# Mutating a nanobody against a Bacteroidota arsenate reductase

The target is an arsenate reductase (glutaredoxin) from Bacteroidota, possibly a single domain of the protein.

Target sequence: MKIYHNPRCRKSRETLQILLDNNIEVDIVEYLKHPLTKKEIKNILKLLGISAKELVRKGEKLFKNLYKGQDFSEEEYVNILFLHPILIERPIVVKYNRAVLGRPPINVLALLDGK

The binder is a nanobody of 126 residues, numbered sequentially rather than by an antibody scheme.

Starting sequence: EVQLVESGGGVVQPGGSLRLSCAASGFTVSGADMYWYRQAAGIERELIASILGEDYARYVDSVKGRFTISRDNSENTMYLQMNSLRAEDTGLYYCARLGLDADDDDDDGGGSDLYWGQGTLVTVSS

Folding the sequences together gives this model.
Amino acid sequence: MKIYHNPRCRKSRETLQILLDNNIEVDIVEYLKHPLTKKEIKNILKLLGISAKELVRKGEKLFKNLYKGQDFSEEEYVNILFLHPILIERPIVVKYNRAVLGRPPINVLALLDGK
Amino acid sequence: EVQLVESGGGVVQPGGSLRLSCAASGFTVSGADMYWYRQAAGIERELIASILGEDYARYVDSVKGRFTISRDNSENTMYLQMNSLRAEDTGLYYCARLGLDADDDDDDGGGSDLYWGQGTLVTVSS
């Protein structure tokens, strides 16, 4: 499994801990240090089954100050996430062709049933 | 106190080059998420380039291949090398730094925001 992880985020830490407590070998991706490509962001959105707009952390002051009240296309939201990794909602856990947001962290348990 | 001071703007002919500098104080540029924005008269600021994390450079399509963002950690300074300048590149160029907030695990988001410099003017004219 892979976790897109922010160690400064409590829900991200709790989600990782659930995986570790279940003896899961986890590839930890610190996407704020090694930012994702547009292709990776699009793949994550496909696996989560959500729009780029839904993945944006709209509560960040950065988003409010630059983009609030504006209507963007899907590709424009992908560009926002690409240029501002802090705006990507976290954690994201991926198992092969499935993904969940660890919000709440127990959502990750849905990935543990599929061998 | 976080401060960002841009310099290197000026008047240049189309096809020319300029190098902008963003001198930082109150934080270390190494590992910081930093940005160049520009603003033409009567238009909102537009993001043109970012340098993220461990020196991952990113560009909007309109400047890709012409502009290069970089930083020199020993001088605590970020740069924008601008080549093949065009009239539409005219504007006030700002550097910015992402201020990260503490962990936020609820729905209201964090207090992460940009700290801005004062801007440096670039004029591309014949």
């Amino acid at each position: 499994m892979k976790i897109y992880h922010n160690p400064r985020c409590r829900k991200s830490r709790e989600t990782l801990q659930i995986l570790l407590d279940n003896n899961i070998e986890v590839d930890i991706v610190e996407y704020l240090k090694h930012p994702l490509t547009k292709k990776e962001i699009k793949n994550i959105l496909k696996l989560l089954g959500i729009s780029a707009k839904e993945l944006v952390r709209k509560g960040e002051k950065l988003f409010k100050n630059l983009y609030k009240g504006q209507d963007f296309s899907e590709e424009e939201y992908v560009n926002i996430l690409f240029l501002h990794p802090i705006l990507i909602e976290r954690p994201i856990v991926v198992k092969y062709n499935r993904a969940v947001l660890g919000r709440p962290p127990i959502n990750v348990l849905a990935l543990l049933d599929g061998k | 106190e976080v401060q960002l001071v841009e310099s290197g703007g000026g008047v240049v002919q189309p096809g020319g080059s300029l190098r902008l500098s963003c001198a930082a104080s109150g934080f270390t540029v190494s590992g910081a998420d930093m940005y160049w924005y520009r603003q033409a008269a009567g238009i909102e600021r537009e993001l043109i380039a970012s340098i993220l994390g461990e020196d991952y450079a990113r560009y909007v399509d309109s400047v890709k291949g012409r502009f290069t963002i970089s930083r020199d950690n020993s001088e605590n300074t970020m740069y924008l090398q601008m080549n093949s300048l065009r009239a539409e590149d005219t504007g006030l160029y700002y550097c910015a730094r992402l201020g990260l907030d503490a962990d936020d695990d609820d729905d209201d988001g964090g207090g992460s925001d940009l700290y801005w410099g004062q801007g440096t003017l670039v004029t591309v004219s014949s």

The target site combines a basic patch (R8, R10, K11, R13, R103), a stretch from E60 to L66, and a largely nonpolar surface around P35 and F82 to I86. The nanobody meets it mainly with CDR2 and a long, acidic CDR3.

Each trial mutates the parent, the best design so far. All structures, and all gains, losses and neutral effects, are computational estimates rather than measurements.

## Trial 1: D103F

D103F in CDR3 is predicted to be neutral. The aspartate forms a salt bridge with target R13 and a hydrogen bond to the R10 backbone, whereas phenylalanine only grazes target R8. The contacts do not explain why this loss is tolerated. The parent is kept.

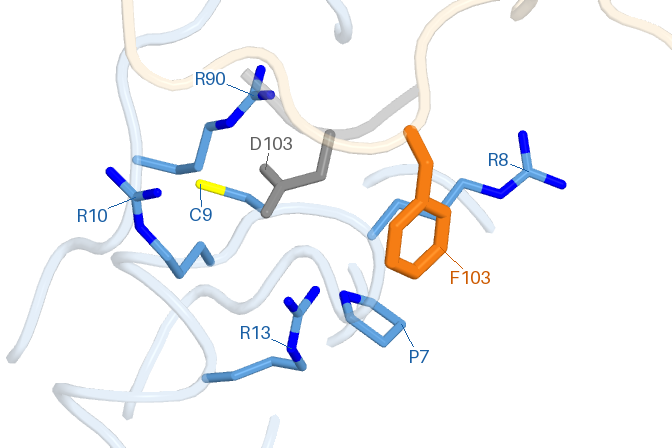
D103F near target R8, R10 and R13, with the old side chain gray, the new one orange and target residues blue. Dashes in these pictures mark polar contacts in a single prediction; only those that persist from model to model count as bonds in the text.

## Trial 2: R58N

With R58N in CDR2, predicted affinity decreases. Arginine lies against target P35 and F82 and hydrogen-bonds to the backbones of P35, L36 and F82. The mutant cannot be placed reliably, perhaps because asparagine is too short to span these groups. R58 stays.

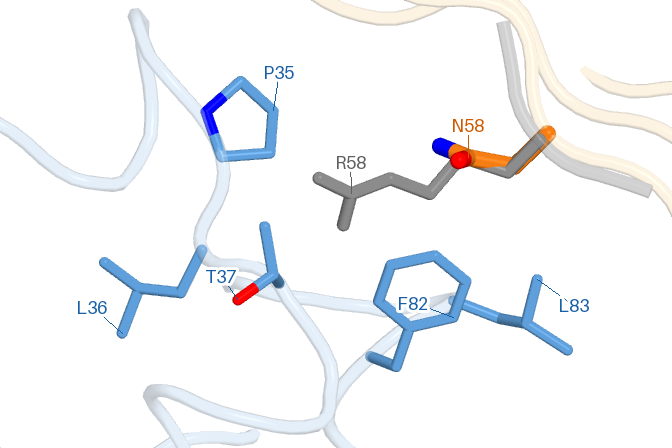
R58N beside target P35, L36 and F82.

## Trial 3: Y35H

Y35H in CDR1 is computed to be favorable. Tyrosine rests against target H84, while the smaller histidine only brushes L83 and H84. Relief of crowding is a possible cause, but the contacts offer no clear explanation. This design becomes the parent.

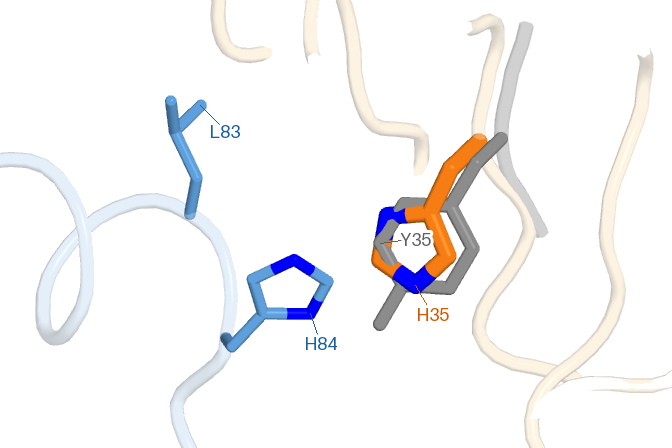
Y35H beside target L83 and H84.

## Trial 4: L114Y

L114Y in CDR3 increases predicted affinity. Tyrosine preserves leucine's packing against target L62 and L66 and adds a hydrogen bond to H84, so a ring with a polar tip appears to suit this spot. Elsewhere, binder D104 gains a backbone hydrogen bond to target R90, while binder W116 loses contact with target L66. The mutation is carried forward.

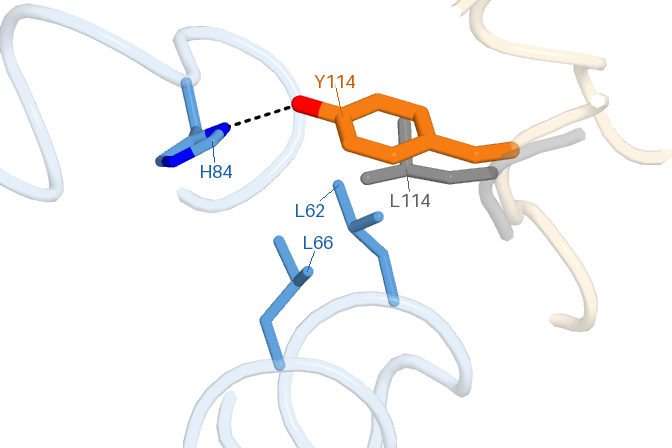
L114Y among target L62, L66 and H84.

## Trial 5: A32I

A32I in CDR1 is predicted to be strongly deleterious. Neither residue contacts the target consistently, but binder E54 and Y56 lose packing against target H34, and E54 loses its backbone bond to target K33. The larger side chain may disturb CDR2 indirectly. The parent is unchanged.

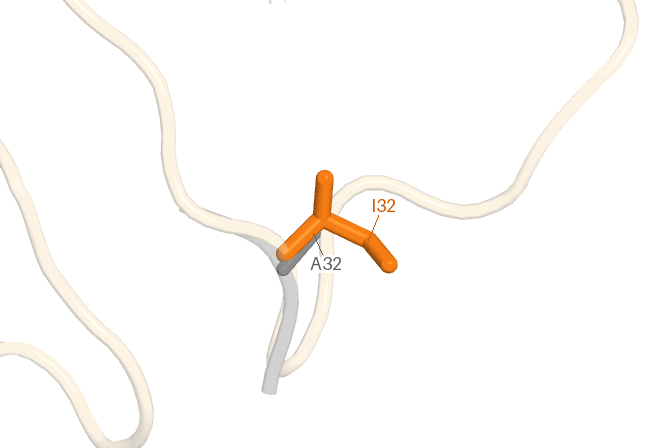
A32I, with no target residue near enough to draw.

## Trial 6: A32I and G99Y

A32I together with G99Y in CDR3 is predicted to be beneficial. Neither position makes a lasting target contact before or after, so an effect on loop conformation is only a conjecture. Comparison with trial 5 shows that G99Y helps when I32 is present, though its effect alone is unknown. Both mutations enter the parent.

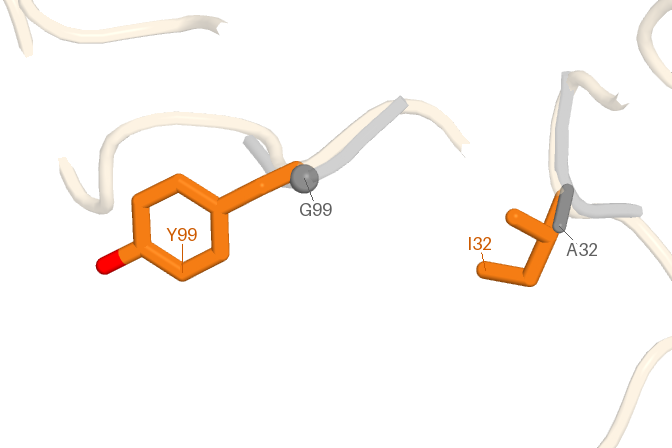
A32I and G99Y, with no target residue near enough to draw.

## Trial 7: R58Y

R58Y sharply decreases predicted affinity. The parent's arginine hydrogen-bonds to the target backbone at L36 and F82, and the mutant has no dependable binding geometry. Tyrosine offers bulk but probably cannot replace a flexible chain ending in several hydrogen-bond donors. It is discarded.

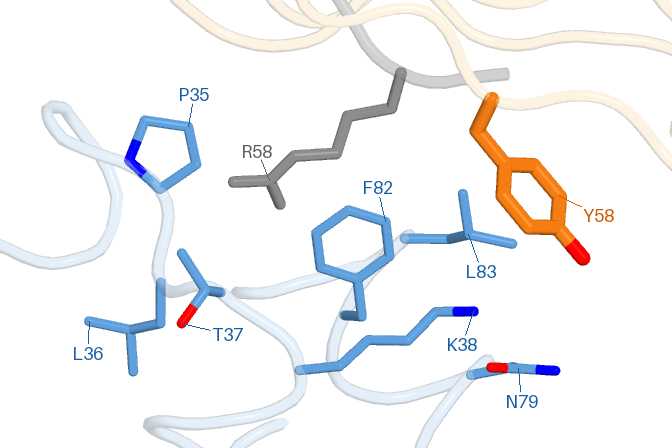
R58Y near target P35, L36 and F82.

## Trial 8: G111P

G111P in CDR3 is computed to be highly unfavorable. Glycine lightly touches target E60 and K61, while proline makes no steady contact. Binder R58 also loses contacts with target P35 and F82. Proline may restrict a turn whose flanking residues, G110 and S112, bond to the target through their backbones. Glycine is retained.

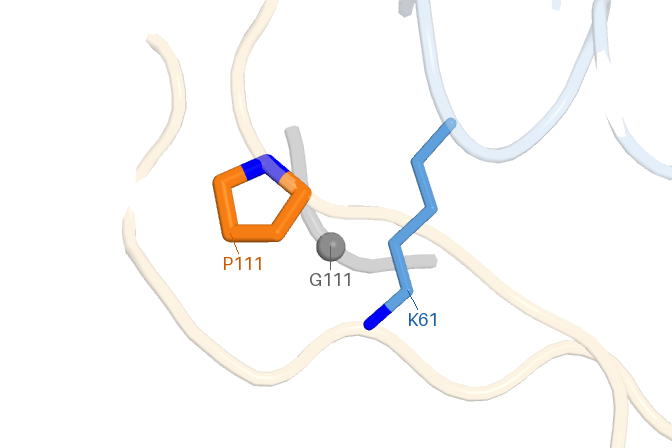
G111P beside target K61.

## Trial 9: D113E

D113E in CDR3 is predicted to be deleterious. Both side chains lie against target K61, but glutamate trades the hydrogen bond to target N65 for a salt bridge with K61. Binder R58 and D105 lose contacts too. The new charge pair apparently fails to compensate, and the parent stands.

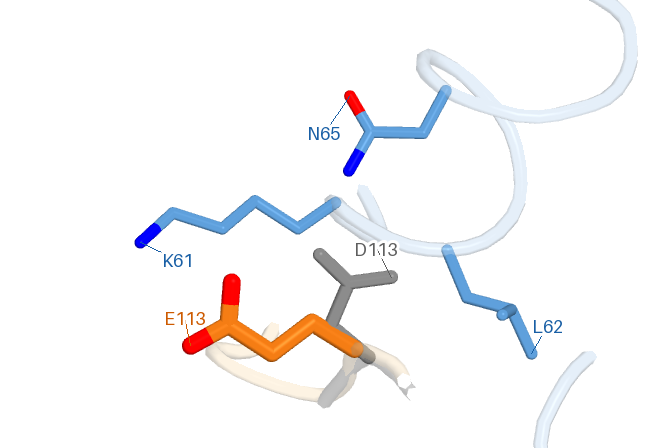
D113E with target K61, L62 and N65.

## Trial 10: D105Q and D108S

Combining D105Q and D108S in CDR3 decreases predicted affinity. D105 forms a salt bridge with target R10 and bonds to the R10 and K11 backbones, whereas glutamine engages target R8 and R90. Binder position 108 makes only marginal contact either way. Removing negative charge near the basic patch may be costly, but neither mutation is tested alone. Neither is kept.

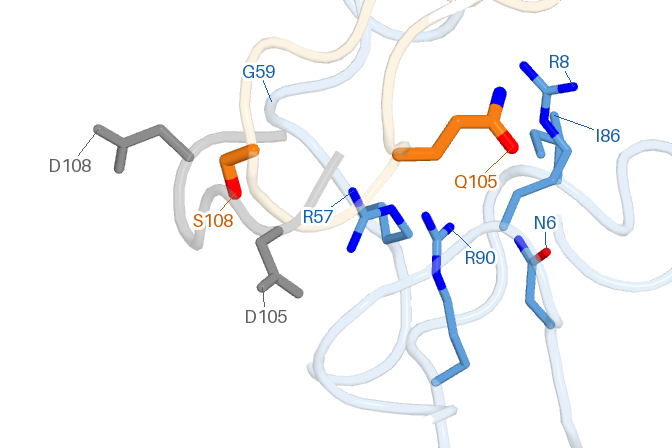
D105Q and D108S, with the old binder overlaid on the new pose, near target R8, R57 and R90.

## Trial 11: A102W and S112L

The CDR3 pair A102W and S112L is computed to be strongly unfavorable. Tryptophan loses alanine's faint contact with target R8. Leucine packs against target E60 and I86 and keeps the backbone bond to L62, but loses the one to E60. Binder E54 and R58 also lose contacts, suggesting that the added bulk unsettles CDR2's fit. The pair is dropped.

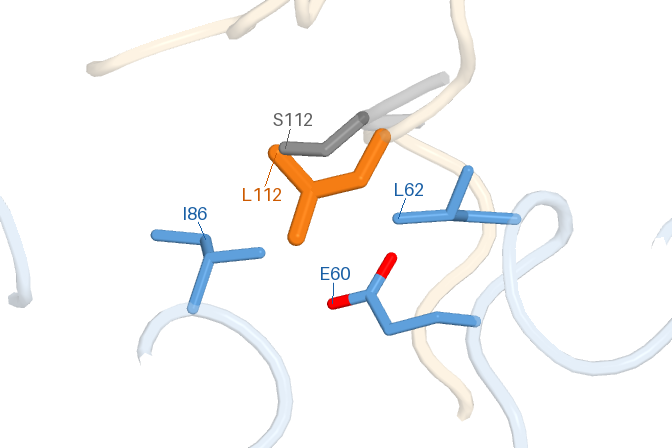
S112L among target E60, L62 and I86.

## Trial 12: L98E

With L98E in CDR3, predicted affinity falls steeply. Leucine sits against target I86, and the glutamate variant cannot be positioned with confidence. Burying a charge against a hydrophobic side chain is the likely penalty. L98 remains.

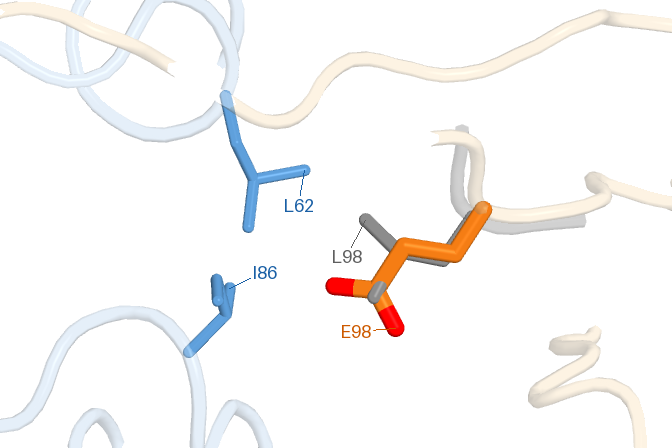
L98E near target L62 and I86.

## Trial 13: A102Y and D113Y

A102Y with D113Y is predicted to be deleterious. Where alanine only skims target R8, Y102 packs against R8 and I86 and hydrogen-bonds to target N6. Y113, however, gives up aspartate's contacts with target K61 and N65, and binder L100 and D105 lose contacts as well. The losses may outweigh the gains, though the mutations cannot be judged separately. The parent is kept.

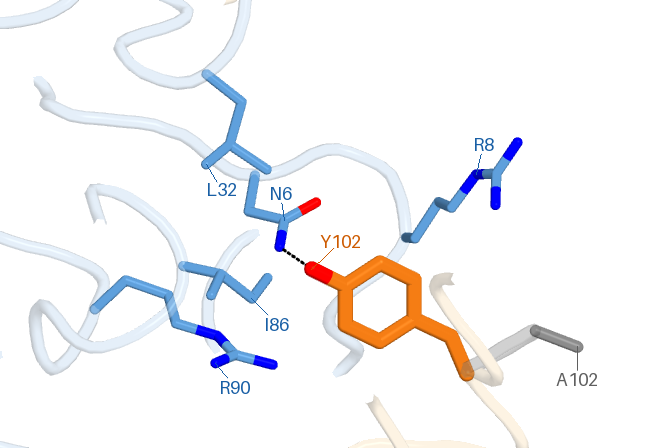
A102Y near target N6, R8 and I86.

## Trial 14: D33I

D33I in CDR1 greatly decreases predicted affinity. Aspartate scarcely reaches target L32 and P85, while isoleucine packs against L32. Meanwhile, binder E54 loses packing with target K33, and binder D105 loses a bond to the target K11 backbone. These modest changes do not readily explain so large an effect. D33 stays.

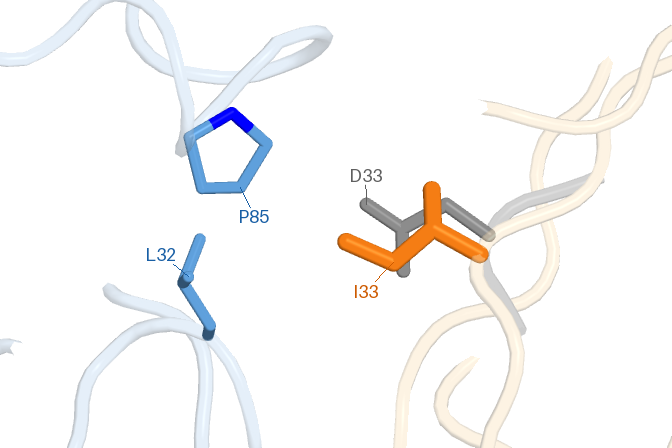
D33I beside target L32 and P85.

## Trial 15: E54Y and S112F

E54Y in CDR2, paired with S112F, is computed to be highly unfavorable. Y54 still touches target K33 but loses glutamate's backbone bond to it and the packing with H34. F112 exchanges backbone bonds to target E60 and L62 for packing against E60 and I86. The nanobody shifts, perhaps to accommodate the rings, and its L98 and L100 lose contact with target I86. Both mutations are discarded.

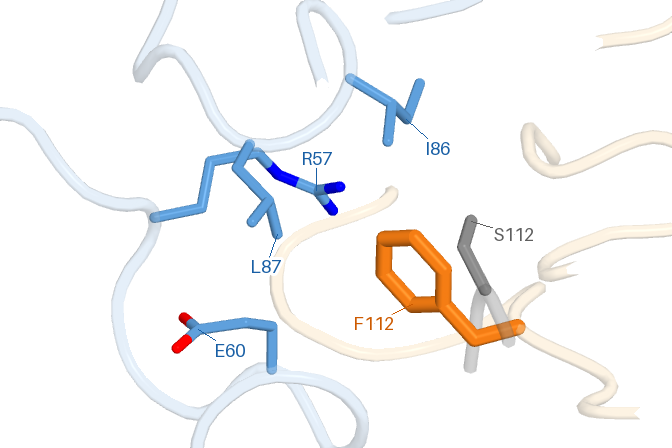
S112F near target R57, E60 and I86.

## Trial 16: E54W and S112K

E54W with S112K is predicted to be strongly deleterious. The parent residues make backbone bonds to target K33, E60 and L62, but the mutant complex is too uncertain for comparison. Larger side chains may again fit poorly, although either mutation could be responsible. The parent stands.

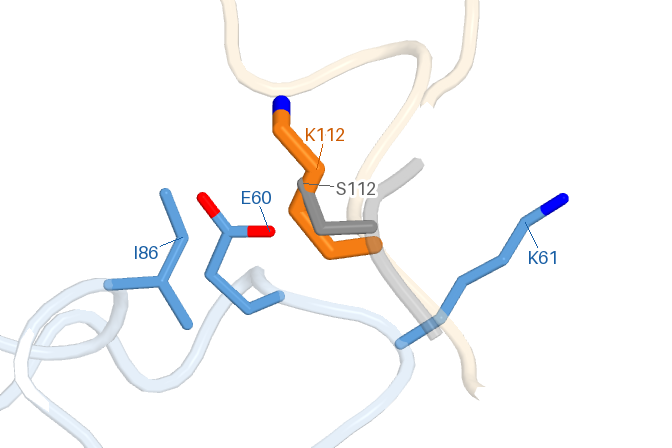
S112K near target E60, K61 and I86.

## Trial 17: L100D and D101Q

L100D and D101Q in CDR3 leave predicted affinity essentially unchanged. D100 replaces leucine's packing against target R8 and I86 with a salt bridge to R8. Q101 loses the backbone bond to that arginine, and binder D105 loses bonds to target K11 and R103. Gains and losses may roughly cancel, and the pair is not adopted.

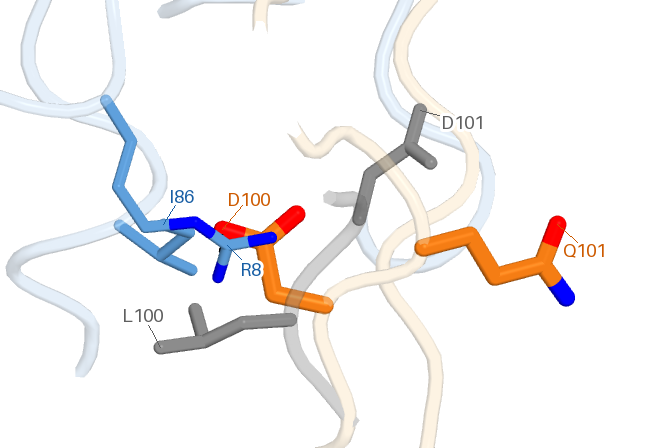
L100D and D101Q beside target R8 and I86.

## Trial 18: R58L and S112E

R58L combined with S112E is computed to be very unfavorable. No reliable arrangement of the complex emerges. Leucine cannot make arginine's side-chain bonds to the backbones of target L36 and F82, and glutamate may be repelled by target E60, to which the S112 backbone bonds. Either could contribute, and neither is kept.

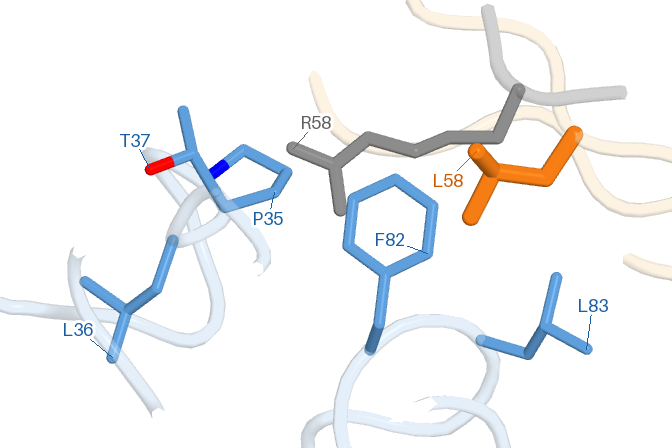
R58L near target P35, L36 and F82.

## The resulting design: A32I, Y35H, G99Y and L114Y

The best design is the one made in trial 6. Its predicted affinity is far higher than that of the starting nanobody, and its interface is modelled with moderate confidence.

Final sequence: EVQLVESGGGVVQPGGSLRLSCAASGFTVSGIDMHWYRQAAGIERELIASILGEDYARYVDSVKGRFTISRDNSENTMYLQMNSLRAEDTGLYYCARLYLDADDDDDDGGGSDYYWGQGTLVTVSS

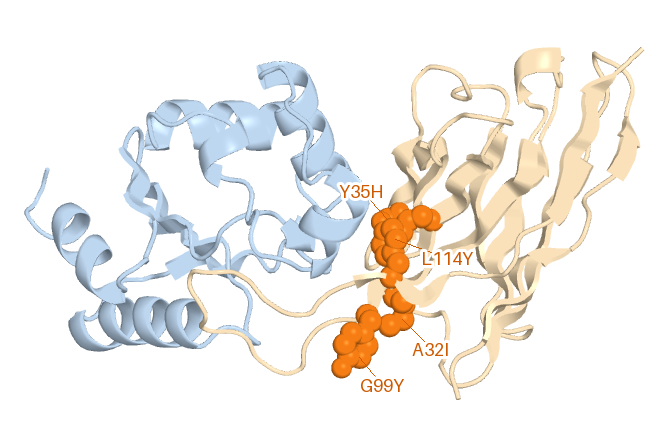
The final complex, with the target pale blue, the binder pale orange and the side chains of A32I, Y35H, G99Y and L114Y as orange spheres.

## What this target wants from a binder

The predictions favor arginine at binder position 58, reaching the backbone of target L36 and F82, and a nonpolar L98 against target I86. Tyrosine at 114 suits target L62 and L66 while bonding to H84. The binder's G110 to D113 segment is best left compact, with backbone bonds to target E60, K61 and L62 and an aspartate facing N65. Binder L52, E54 and Y56 cover the target surface around K33 to P35.

An acidic CDR3 complements the basic patch, with binder D105 at its center, although replacing binder D103 with phenylalanine is neutral. Positions with little or no target contact also matter: the predictions favor binder H35, and I32 when accompanied by Y99.

They argue against replacing R58, charging position 98, and placing proline at 111, glutamate at 113 or isoleucine at 33. Every design with a larger residue at 112 fares much worse, though each carries a second mutation. Added packing or a new salt bridge is generally not favored when existing hydrogen bonds are lost in exchange.